# Substitutions in a nanobody against an archease domain-containing protein

The target was an archease domain-containing protein from the Terrabacteria group.

Target sequence: MPETREILGFEEIEHTADWAYRVWGSNLEELFIRAAQGLYYLAGAKLGEGESIEREIEVRGIDAESLLVATLNELLHLHDQENLAVETLNILLFEPTRMEAKLSLKPVQEWIKDIKAATYHNIAIKPTEEGLEVTLVLDV

Starting nanobody, numbered sequentially rather than by an antibody scheme: QVQLVESGGGLVQPGGRLRLSCAASGFNSGYIVMQWYRQSPGTERELVAAINSWSGSTDYGDSVKGRFTISRDNAKTTVYLEMNSLKPEDTATYYCSAFDGTKDYWGRGTQVTVSS

Structure prediction before any mutation:
């Protein structure tokens, strides 16, 4: 069955005590982009009207998993501190322990469910036949 | 008010090509997936192509792989379907669709007819 949701590259995992979602992609860059998209989807985030704000970010970690968690937490901090969310995310540099991206940001109009943090709980980026996958656990 | 407007359909000979466009208006940047569907009389709509709005990843129905290409412009306001090596079985009404995370939006469709 051809299903358009497969192209999303993420899905919420059945509710338990914590929130979790699975992300898959053909490579690490795609995985990171889809993880970010999934984070906003789970939060119910909608961008407001207003001028885009351009920003570059640098995220560091000791491995790909820590880079991913740090990236997601940077996005959560933009909302928490500035009421901003990503409109576009362009990766400028992607290395095993460092990622730089250019963000276009807009004010948040809606944010339905609070997410305190992306966590390291059981995080492992695993190879698949089609690329990579990871499960992310969110602290709410 | 969200609107999706398809254009570019028409009559073309077998082996020909067409380019469909889907103009989006009334949207903010919340769309996650943009899609093309098609429907022939007496059948259900079938997925033709999809593109993830953030990653640019694409997917295609089996019957069109290698012949059709979905893309979007840099402003993310228009989605295209490039159709090559057209066959009579590609005859259908083609619909643009967008998914914003909670709702699916649909255009009114554009007719593609592949015949001698």
């Amino acid at each position: 069955m051809p299903e358009t949701r497969e192209i999303l590259g993420f899905e919420e995992i059945e509710h338990t005590a914590d929130w979790a979602y699975r992300v898959w992609g053909s490579n690490l860059e795609e995985l990171f982009i889809r993880a970010a998209q999934g984070l906003y989807y789970l939060a119910g985030a909608k961008l407001g009207e207003g001028e885009s704000i351009e920003r570059e970010i640098e995220v560091r970690g000791i491995d790909a998993e820590s880079l991913l968690v740090a990236t997601l937490n940077e996005l959560l901090h933009l909302h928490d501190q500035e009421n901003l969310a990503v409109e576009t995310l362009n990766i400028l540099l992607f290395e095993p322990t460092r990622m730089e991206a250019k963000l276009s940001l807009k004010p948040v109009q809606e944010w339905i469910k609070d997410i305190k943090a992306a966590t390291y709980h059981n995080i492992a980026i695993k190879p698949t036949e089609e690329g990579l996958e990871v499960t992310l656990v969110l602290d709410v | 008010q969200v609107q999706l407007v398809e254009s570019g359909g028409g009559l073309v000979q077998p082996g020909g090509r067409l380019r469909l466009s889907c103009a989006a208006s009334g949207f903010n940047s919340g769309y996650i997936v943009m899609q093309w569907y098609r429907q022939s009389p007496g059948t259900e709509r079938e997925l033709v192509a999809a593109i993830n709005s953030w990653s640019g990843s694409t997917d295609y129905g089996d019957s069109v792989k290698g012949r059709f290409t979905i893309s979007r412009d840099n402003a993310k306001t228009t989605v295209y379907l490039e159709m090559n090596s057209l066959k009579p079985e590609d005859t259908a009404t083609y619909y643009c669709s967008a998914f914003d995370g909670t709702k699916d939006y649909w255009g009114r469709g554009t007719q593609v007819t592949v015949s001698s």

All structures and changes in binding described here were predicted, not measured.

## 1. p.Trp54Leu

The CDR2 substitution p.Trp54Leu reduced predicted binding, so the starting design remained the parent. Trp54 had rested against target Ile33, Ala36, Gln37, Tyr40 and Val86. Leucine may have been too small to cover this largely hydrophobic patch, although the variant could not be placed reliably.

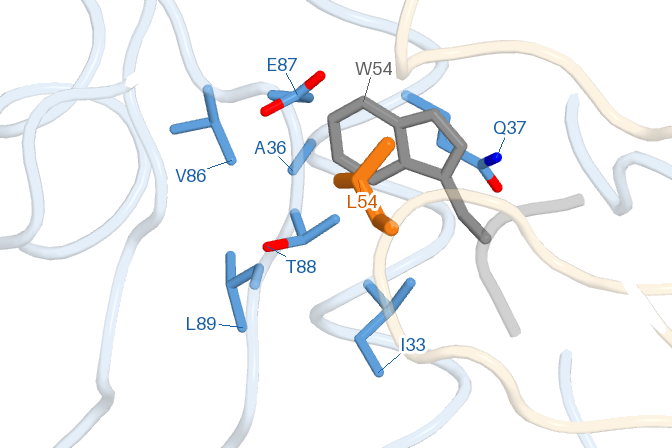
Close-up of p.Trp54Leu, with the old side chain gray, the new one orange, and target residues including Ile33, Gln37 and Val86 blue. Each close-up shows one of several predicted models, with close polar atoms joined by dashes; the text goes by what most predictions agree on, which may be fewer bonds.

## 2. p.Gly30Leu

With p.Gly30Leu in CDR1, the variant ranked far higher and became the parent. Gly30 had made no consistent contact, whereas Leu30 nestled against target Tyr40, Ala45 and Leu47 and hydrogen-bonded through its backbone to target Gln37. Binder Trp54 also gained hydrogen bonds to the target backbone at Val86 and Glu87.

These gains apparently outweighed the loss of binder Asn52's hydrogen bond to the target Leu8 backbone and binder Asp100's salt bridge with target Lys46. Burying nonpolar surface often contributes more than an exposed charge pair.

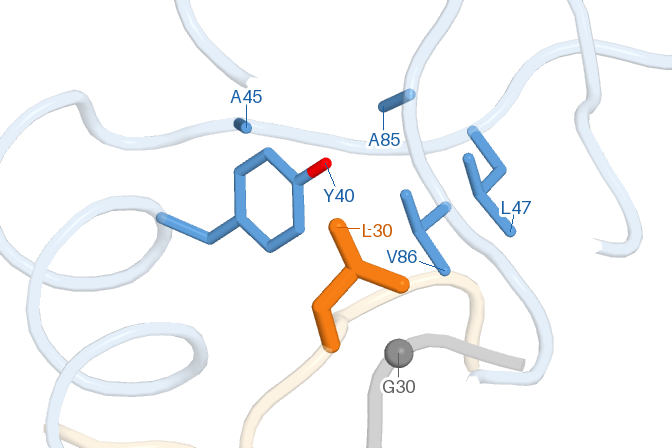
The p.Gly30Leu site with target Tyr40, Ala45 and Leu47.

## 3. p.Val33Thr, p.Ile51Asn and p.Asp104Glu

Combining p.Val33Thr in CDR1, p.Ile51Asn in CDR2 and p.Asp104Glu in CDR3 greatly reduced predicted binding, and the parent was kept. Val33 had lain against target Ile7 and Leu8, Ile51 had grazed Ile7, and Asp104 had lacked a stable partner. Added polarity beside these aliphatic target residues may have been costly, but the new arrangement was uncertain and no substitution was isolated.

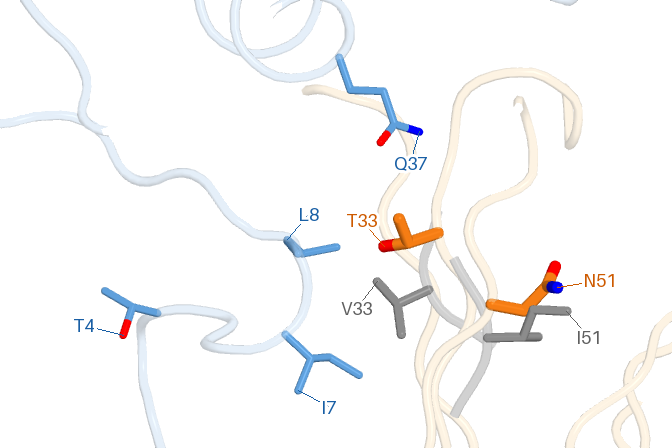
The p.Val33Thr and p.Ile51Asn sites with target Thr4, Ile7, Leu8 and Gln37.

## 4. p.Ser55His

By the model, p.Ser55His in CDR2 made the nanobody far less likely to bind, and it was dropped. Ser55 had only brushed target Ile33 and Gln37. An imidazole ring might have crowded this spot beside binder Trp54, though no dependable structure emerged to support that idea.

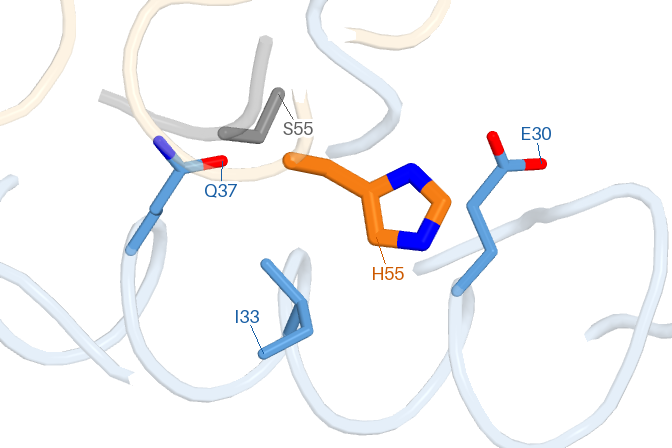
The p.Ser55His site with target Glu30, Ile33 and Gln37.

## 5. p.Leu30Val, p.Tyr31Trp and p.Phe99Gln

The variant carrying p.Leu30Val and p.Tyr31Trp in CDR1 and p.Phe99Gln in CDR3 ranked far lower, leaving the parent in place. Val30 kept leucine's packing partners but lost the backbone hydrogen bond to target Gln37. Tyr31 had covered target Gln37, Tyr40 and Tyr41; Trp31 stayed on Gln37 and bonded to its backbone, but traded the tyrosines for target Leu8 and Phe10.

Gln99 only skimmed target Thr4, where Phe99 had leaned on Arg5. Binder Leu47 reached target Pro2, while binder Trp54 lost its bond to target Val86. Any of these shifts could have contributed.

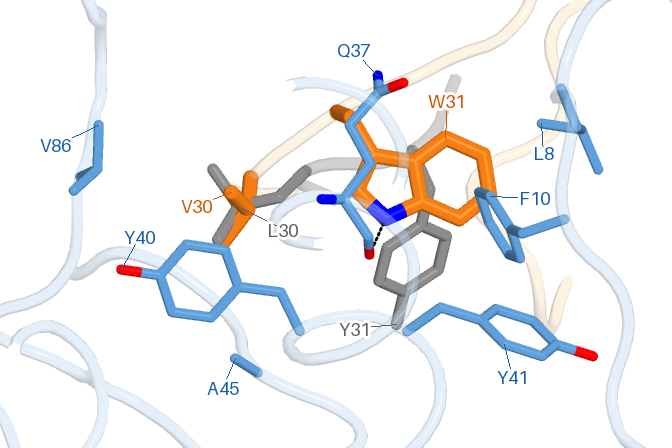
The p.Leu30Val and p.Tyr31Trp sites with target Leu8, Phe10, Gln37, Tyr40 and Tyr41.

## 6. p.Asn28Ile, p.Tyr31Leu and p.Gln35Tyr

Together, the CDR1 substitutions p.Asn28Ile, p.Tyr31Leu and p.Gln35Tyr sharply reduced predicted binding and were not kept. Ile28 preserved the backbone-to-backbone bond with target Leu47 but lost asparagine's additional bond there and its packing on target Lys46. Leu31 left the target tyrosines and scarcely reached Gln37. Tyr35 met target Pro2 instead of hydrogen-bonding to Thr4.

The bonds from binder Leu30 and Trp54 to target Gln37 and Val86, respectively, also disappeared, suggesting a broadly loosened interface.

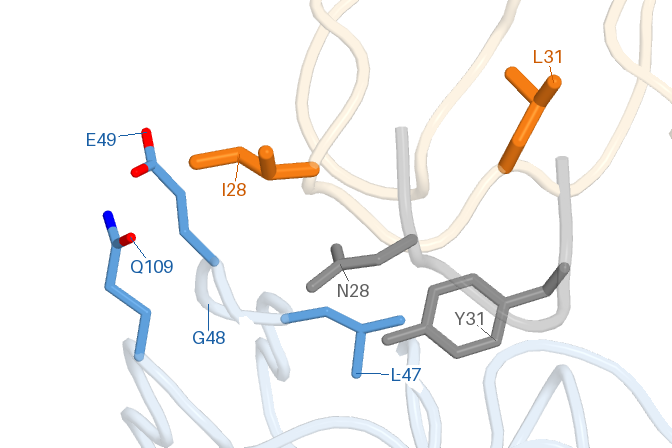
The p.Tyr31Leu and p.Asn28Ile sites, with the parent overlaid on the variant's pose, and target Leu47, Gly48, Glu49 and Gln109.

## 7. p.Tyr31Arg, p.Ser55Asn and p.Thr58Ile

With p.Tyr31Arg in CDR1 and p.Ser55Asn and p.Thr58Ile in CDR2, the variant ranked far below the parent and was set aside. Ser55 and Thr58 had made only glancing contacts, the latter with target Ile7. Exchanging Tyr31's ring for a flexible cation beside the target tyrosines was a plausible cause, but the new contacts could not be established.

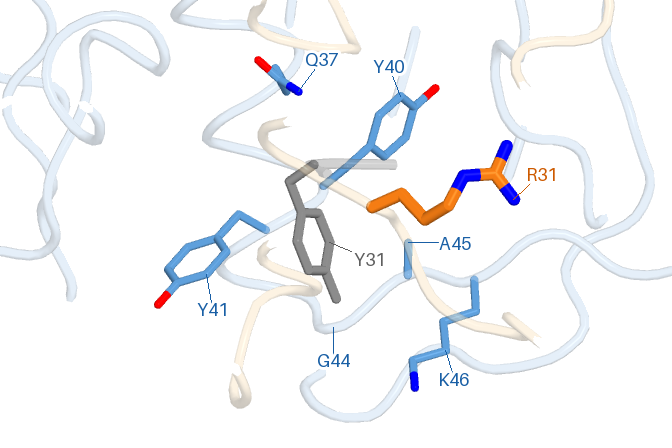
The p.Tyr31Arg site, with the variant overlaid on the parent's pose, and target Gln37, Tyr40 and Tyr41.

## 8. p.Asn28Lys, p.Leu30Val and p.Ser57Asn

Introducing p.Asn28Lys and p.Leu30Val in CDR1 with p.Ser57Asn in CDR2 made binding far less likely, by the model, and the parent stood. Asn28 had engaged target Lys46 and Leu47, Leu30 had occupied the patch by target Tyr40, and Ser57 had touched target Ile7. The variant had no reliable placement to explain the decline. Shorter, beta-branched valine may have fitted poorly, here and in variant 5, but it was never tested alone.

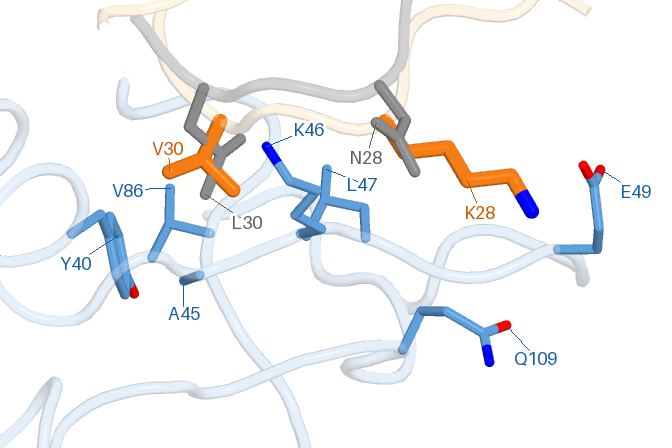
The p.Leu30Val and p.Asn28Lys sites with target Tyr40, Ala45, Lys46 and Leu47.

## 9. p.Asn28Tyr, p.Asn52Asp and p.Ser57Phe

Combining p.Asn28Tyr in CDR1 with p.Asn52Asp and p.Ser57Phe in CDR2 improved predicted binding, and all three entered the parent. Tyr28 kept the contact with target Lys46 and the backbone pairing with Leu47, losing asparagine's extra bond. Asp52 retained a hydrogen bond to target Gln37 but gave up its contacts with Ile7.

Where Ser57 had touched target Ile7, Phe57 spread across Glu30, Ile33 and Arg34. An aromatic ring can cover both isoleucine and the carbon stems of charged residues, which may have helped, although the gain belonged to the combination.

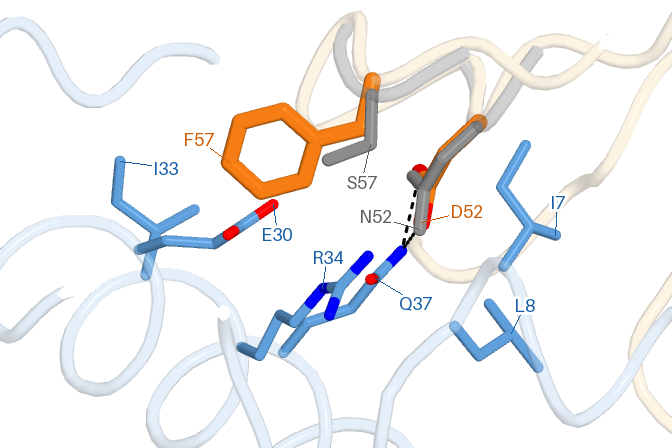
The p.Ser57Phe and p.Asn52Asp sites with target Ile7, Glu30, Ile33, Arg34 and Gln37.

## 10. p.Ser53Leu

The CDR2 variant p.Ser53Leu ranked higher and became the parent. Neither serine nor leucine touched the target consistently, so the contacts did not explain the improvement.

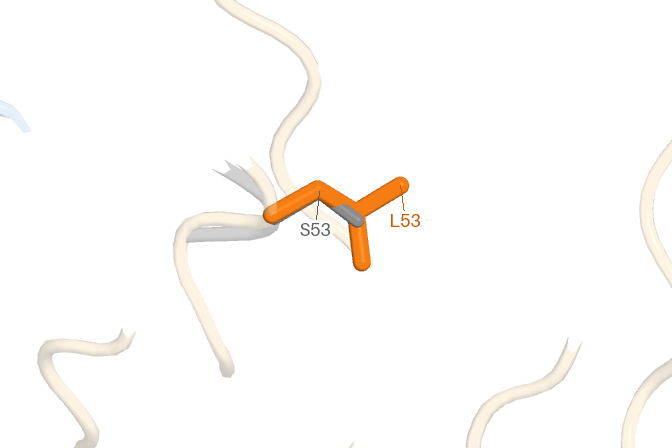
The p.Ser53Leu site, with no target residue near enough to be drawn.

## 11. p.Gln35Ser

After p.Gln35Ser in CDR1, predicted binding was essentially unchanged, and the parent kept glutamine. Both side chains only grazed target Thr4. Binder Tyr37 and Leu47 gained contact with that threonine, while binder Phe99 moved from it to target Arg5, suggesting that this region allowed comparable arrangements.

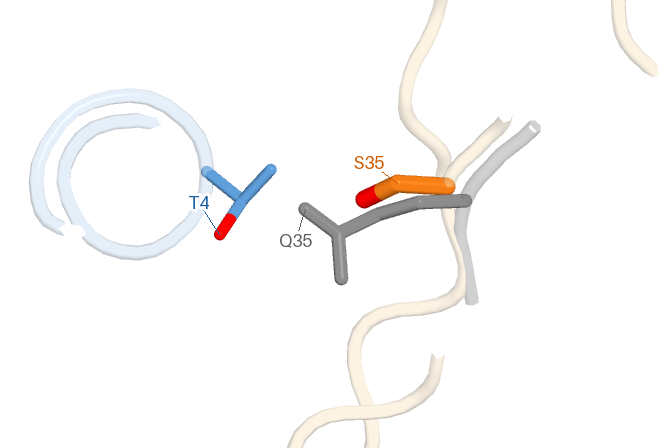
The p.Gln35Ser site with target Thr4.

## 12. p.Tyr31Glu

By the model, p.Tyr31Glu in CDR1 left the nanobody less likely to bind, so tyrosine stayed. In this parent, Tyr31 had lain across target Gln37, Tyr40, Tyr41 and Gly44; glutamate reached only Tyr41. This isolated substitution supported the inference that the surface preferred a broad ring to a smaller, charged group that is costly to strip of water.

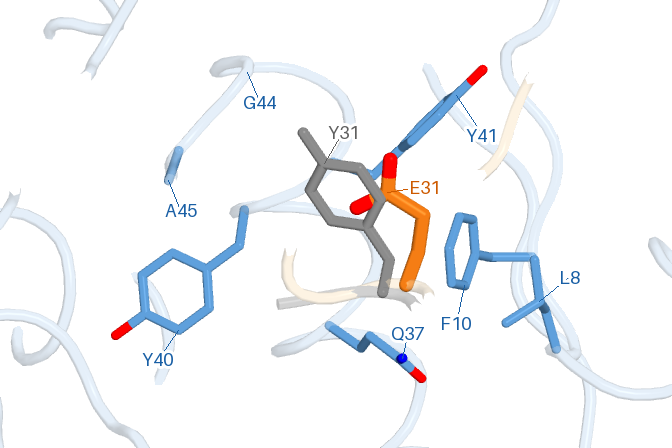
The p.Tyr31Glu site with target Gln37, Tyr40, Tyr41 and Gly44.

## 13. p.Tyr28Ala

The CDR1 variant p.Tyr28Ala ranked about level with the parent and was not adopted. Alanine preserved the backbone pairing with target Leu47 and touched Lys46, which Tyr28 no longer did in this parent. A main-chain bond needs no large side chain, which probably made the ring dispensable.

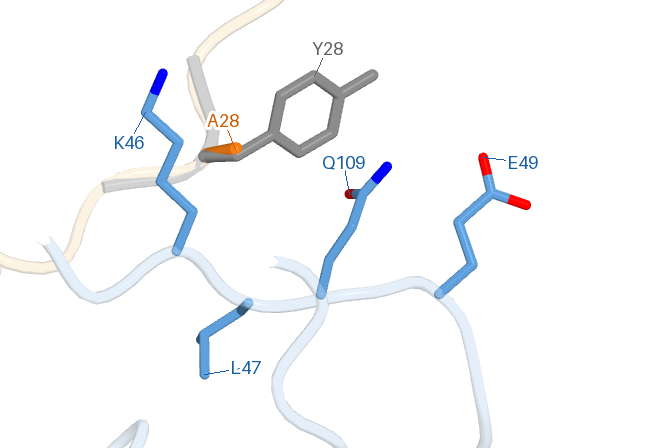
The p.Tyr28Ala site with target Lys46, Leu47, Glu49 and Gln109.

## 14. p.Ser29Thr

With p.Ser29Thr in CDR1, predicted binding stayed much the same, and the parent was retained. Ser29 had skimmed target Ala45 and Lys46, whereas threonine, with its extra methyl group, settled against Lys46. Target Arg5 gained packing from binder Phe99 and a salt bridge with binder Asp104, yet these additions brought no evident advantage.

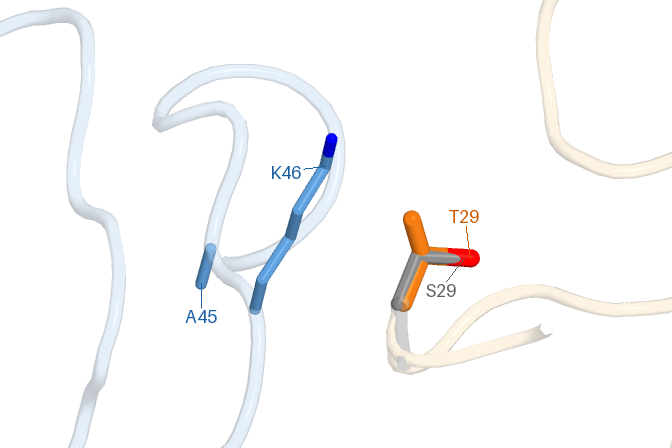
The p.Ser29Thr site with target Ala45 and Lys46.

## 15. p.Tyr31Met, p.Phe57Arg and p.Phe99Tyr

The variant with p.Tyr31Met in CDR1, p.Phe57Arg in CDR2 and p.Phe99Tyr in CDR3 ranked far lower and was discarded. Met31 kept target Tyr41 but exchanged Gln37, Tyr40 and Gly44 for Leu8 and Phe10. Arg57 touched target Ile7 and formed a salt bridge with Glu30, but lost the packing on Ile33 and Arg34 and put its positive charge near Arg34.

Tyr99 stayed on target Thr4, while binder Lys76 lost its hydrogen bond to target Thr88. Lost aromatic packing and charge repulsion may together have outweighed the salt bridge.

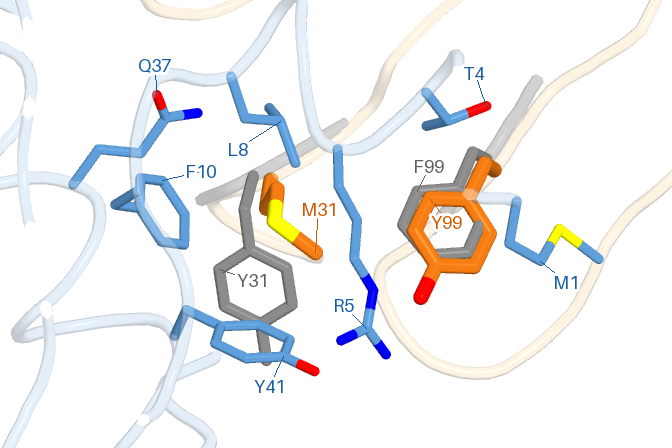
The p.Tyr31Met and p.Phe99Tyr sites with target Thr4, Leu8, Phe10, Gln37 and Tyr41.

## 16. p.Tyr28Asn

The CDR1 reversion p.Tyr28Asn left predicted binding about unchanged, and the parent kept tyrosine. Asparagine maintained the backbone pairing with target Leu47, adding packing on Lys46 and hydrogen bonds to Gln109 and the Leu47 backbone. Binder Phe99 also reached target Arg5. The tie suggested that variant 9 had owed its gain mainly to one or both CDR2 substitutions.

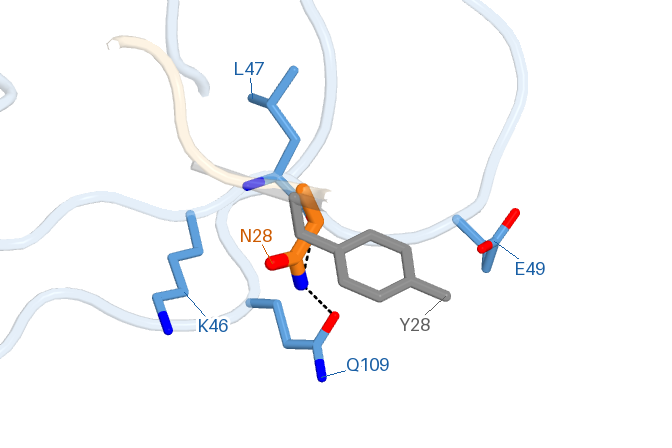
The p.Tyr28Asn site with target Lys46, Leu47 and Gln109.

## The final design and what the target wanted

The best design was variant 10, which carried p.Asn28Tyr, p.Gly30Leu, p.Asn52Asp, p.Ser53Leu and p.Ser57Phe. It ranked far above the start, and its interface was predicted with confidence.

Final sequence: QVQLVESGGGLVQPGGRLRLSCAASGFYSLYIVMQWYRQSPGTERELVAAIDLWSGFTDYGDSVKGRFTISRDNAKTTVYLEMNSLKPEDTATYYCSAFDGTKDYWGRGTQVTVSS

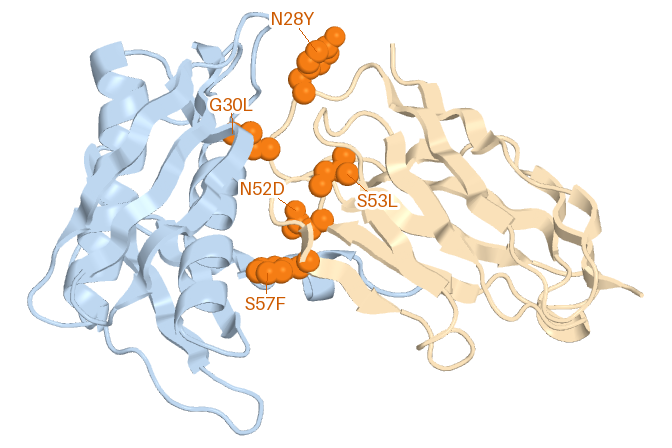
The final complex, with the target pale blue, the binder pale orange, and side chains that differ from the start as orange spheres.

The predictions favored hydrophobic and aromatic side chains along the target's helical surface from Ile33 to Tyr41. Leucine at binder position 30 gave the largest isolated gain, and single replacements of Tyr31 and Trp54 both ranked lower. Binder Phe57, over target Glu30, Ile33 and Arg34, and binder Asp52, hydrogen-bonded to target Gln37, were favored as part of a combination. Binder Leu53 was favored without a steady contact.

Around this core, binder Val33 covered target Ile7 and Leu8, binder Phe99 met target Thr4, and framework Lys76 bonded to target Glu87 and Thr88. Binder position 28 seemed to need mainly its backbone bond to target Leu47, accepting tyrosine, alanine or asparagine.

The predictions argued against leucine at binder position 54, histidine at 55 and glutamate at 31. Less certainly, because the evidence came from combinations, they disfavored the other replacements tried at 31, valine at 30, polar residues at 33 and 51, and a positive charge at 57 beside target Arg34.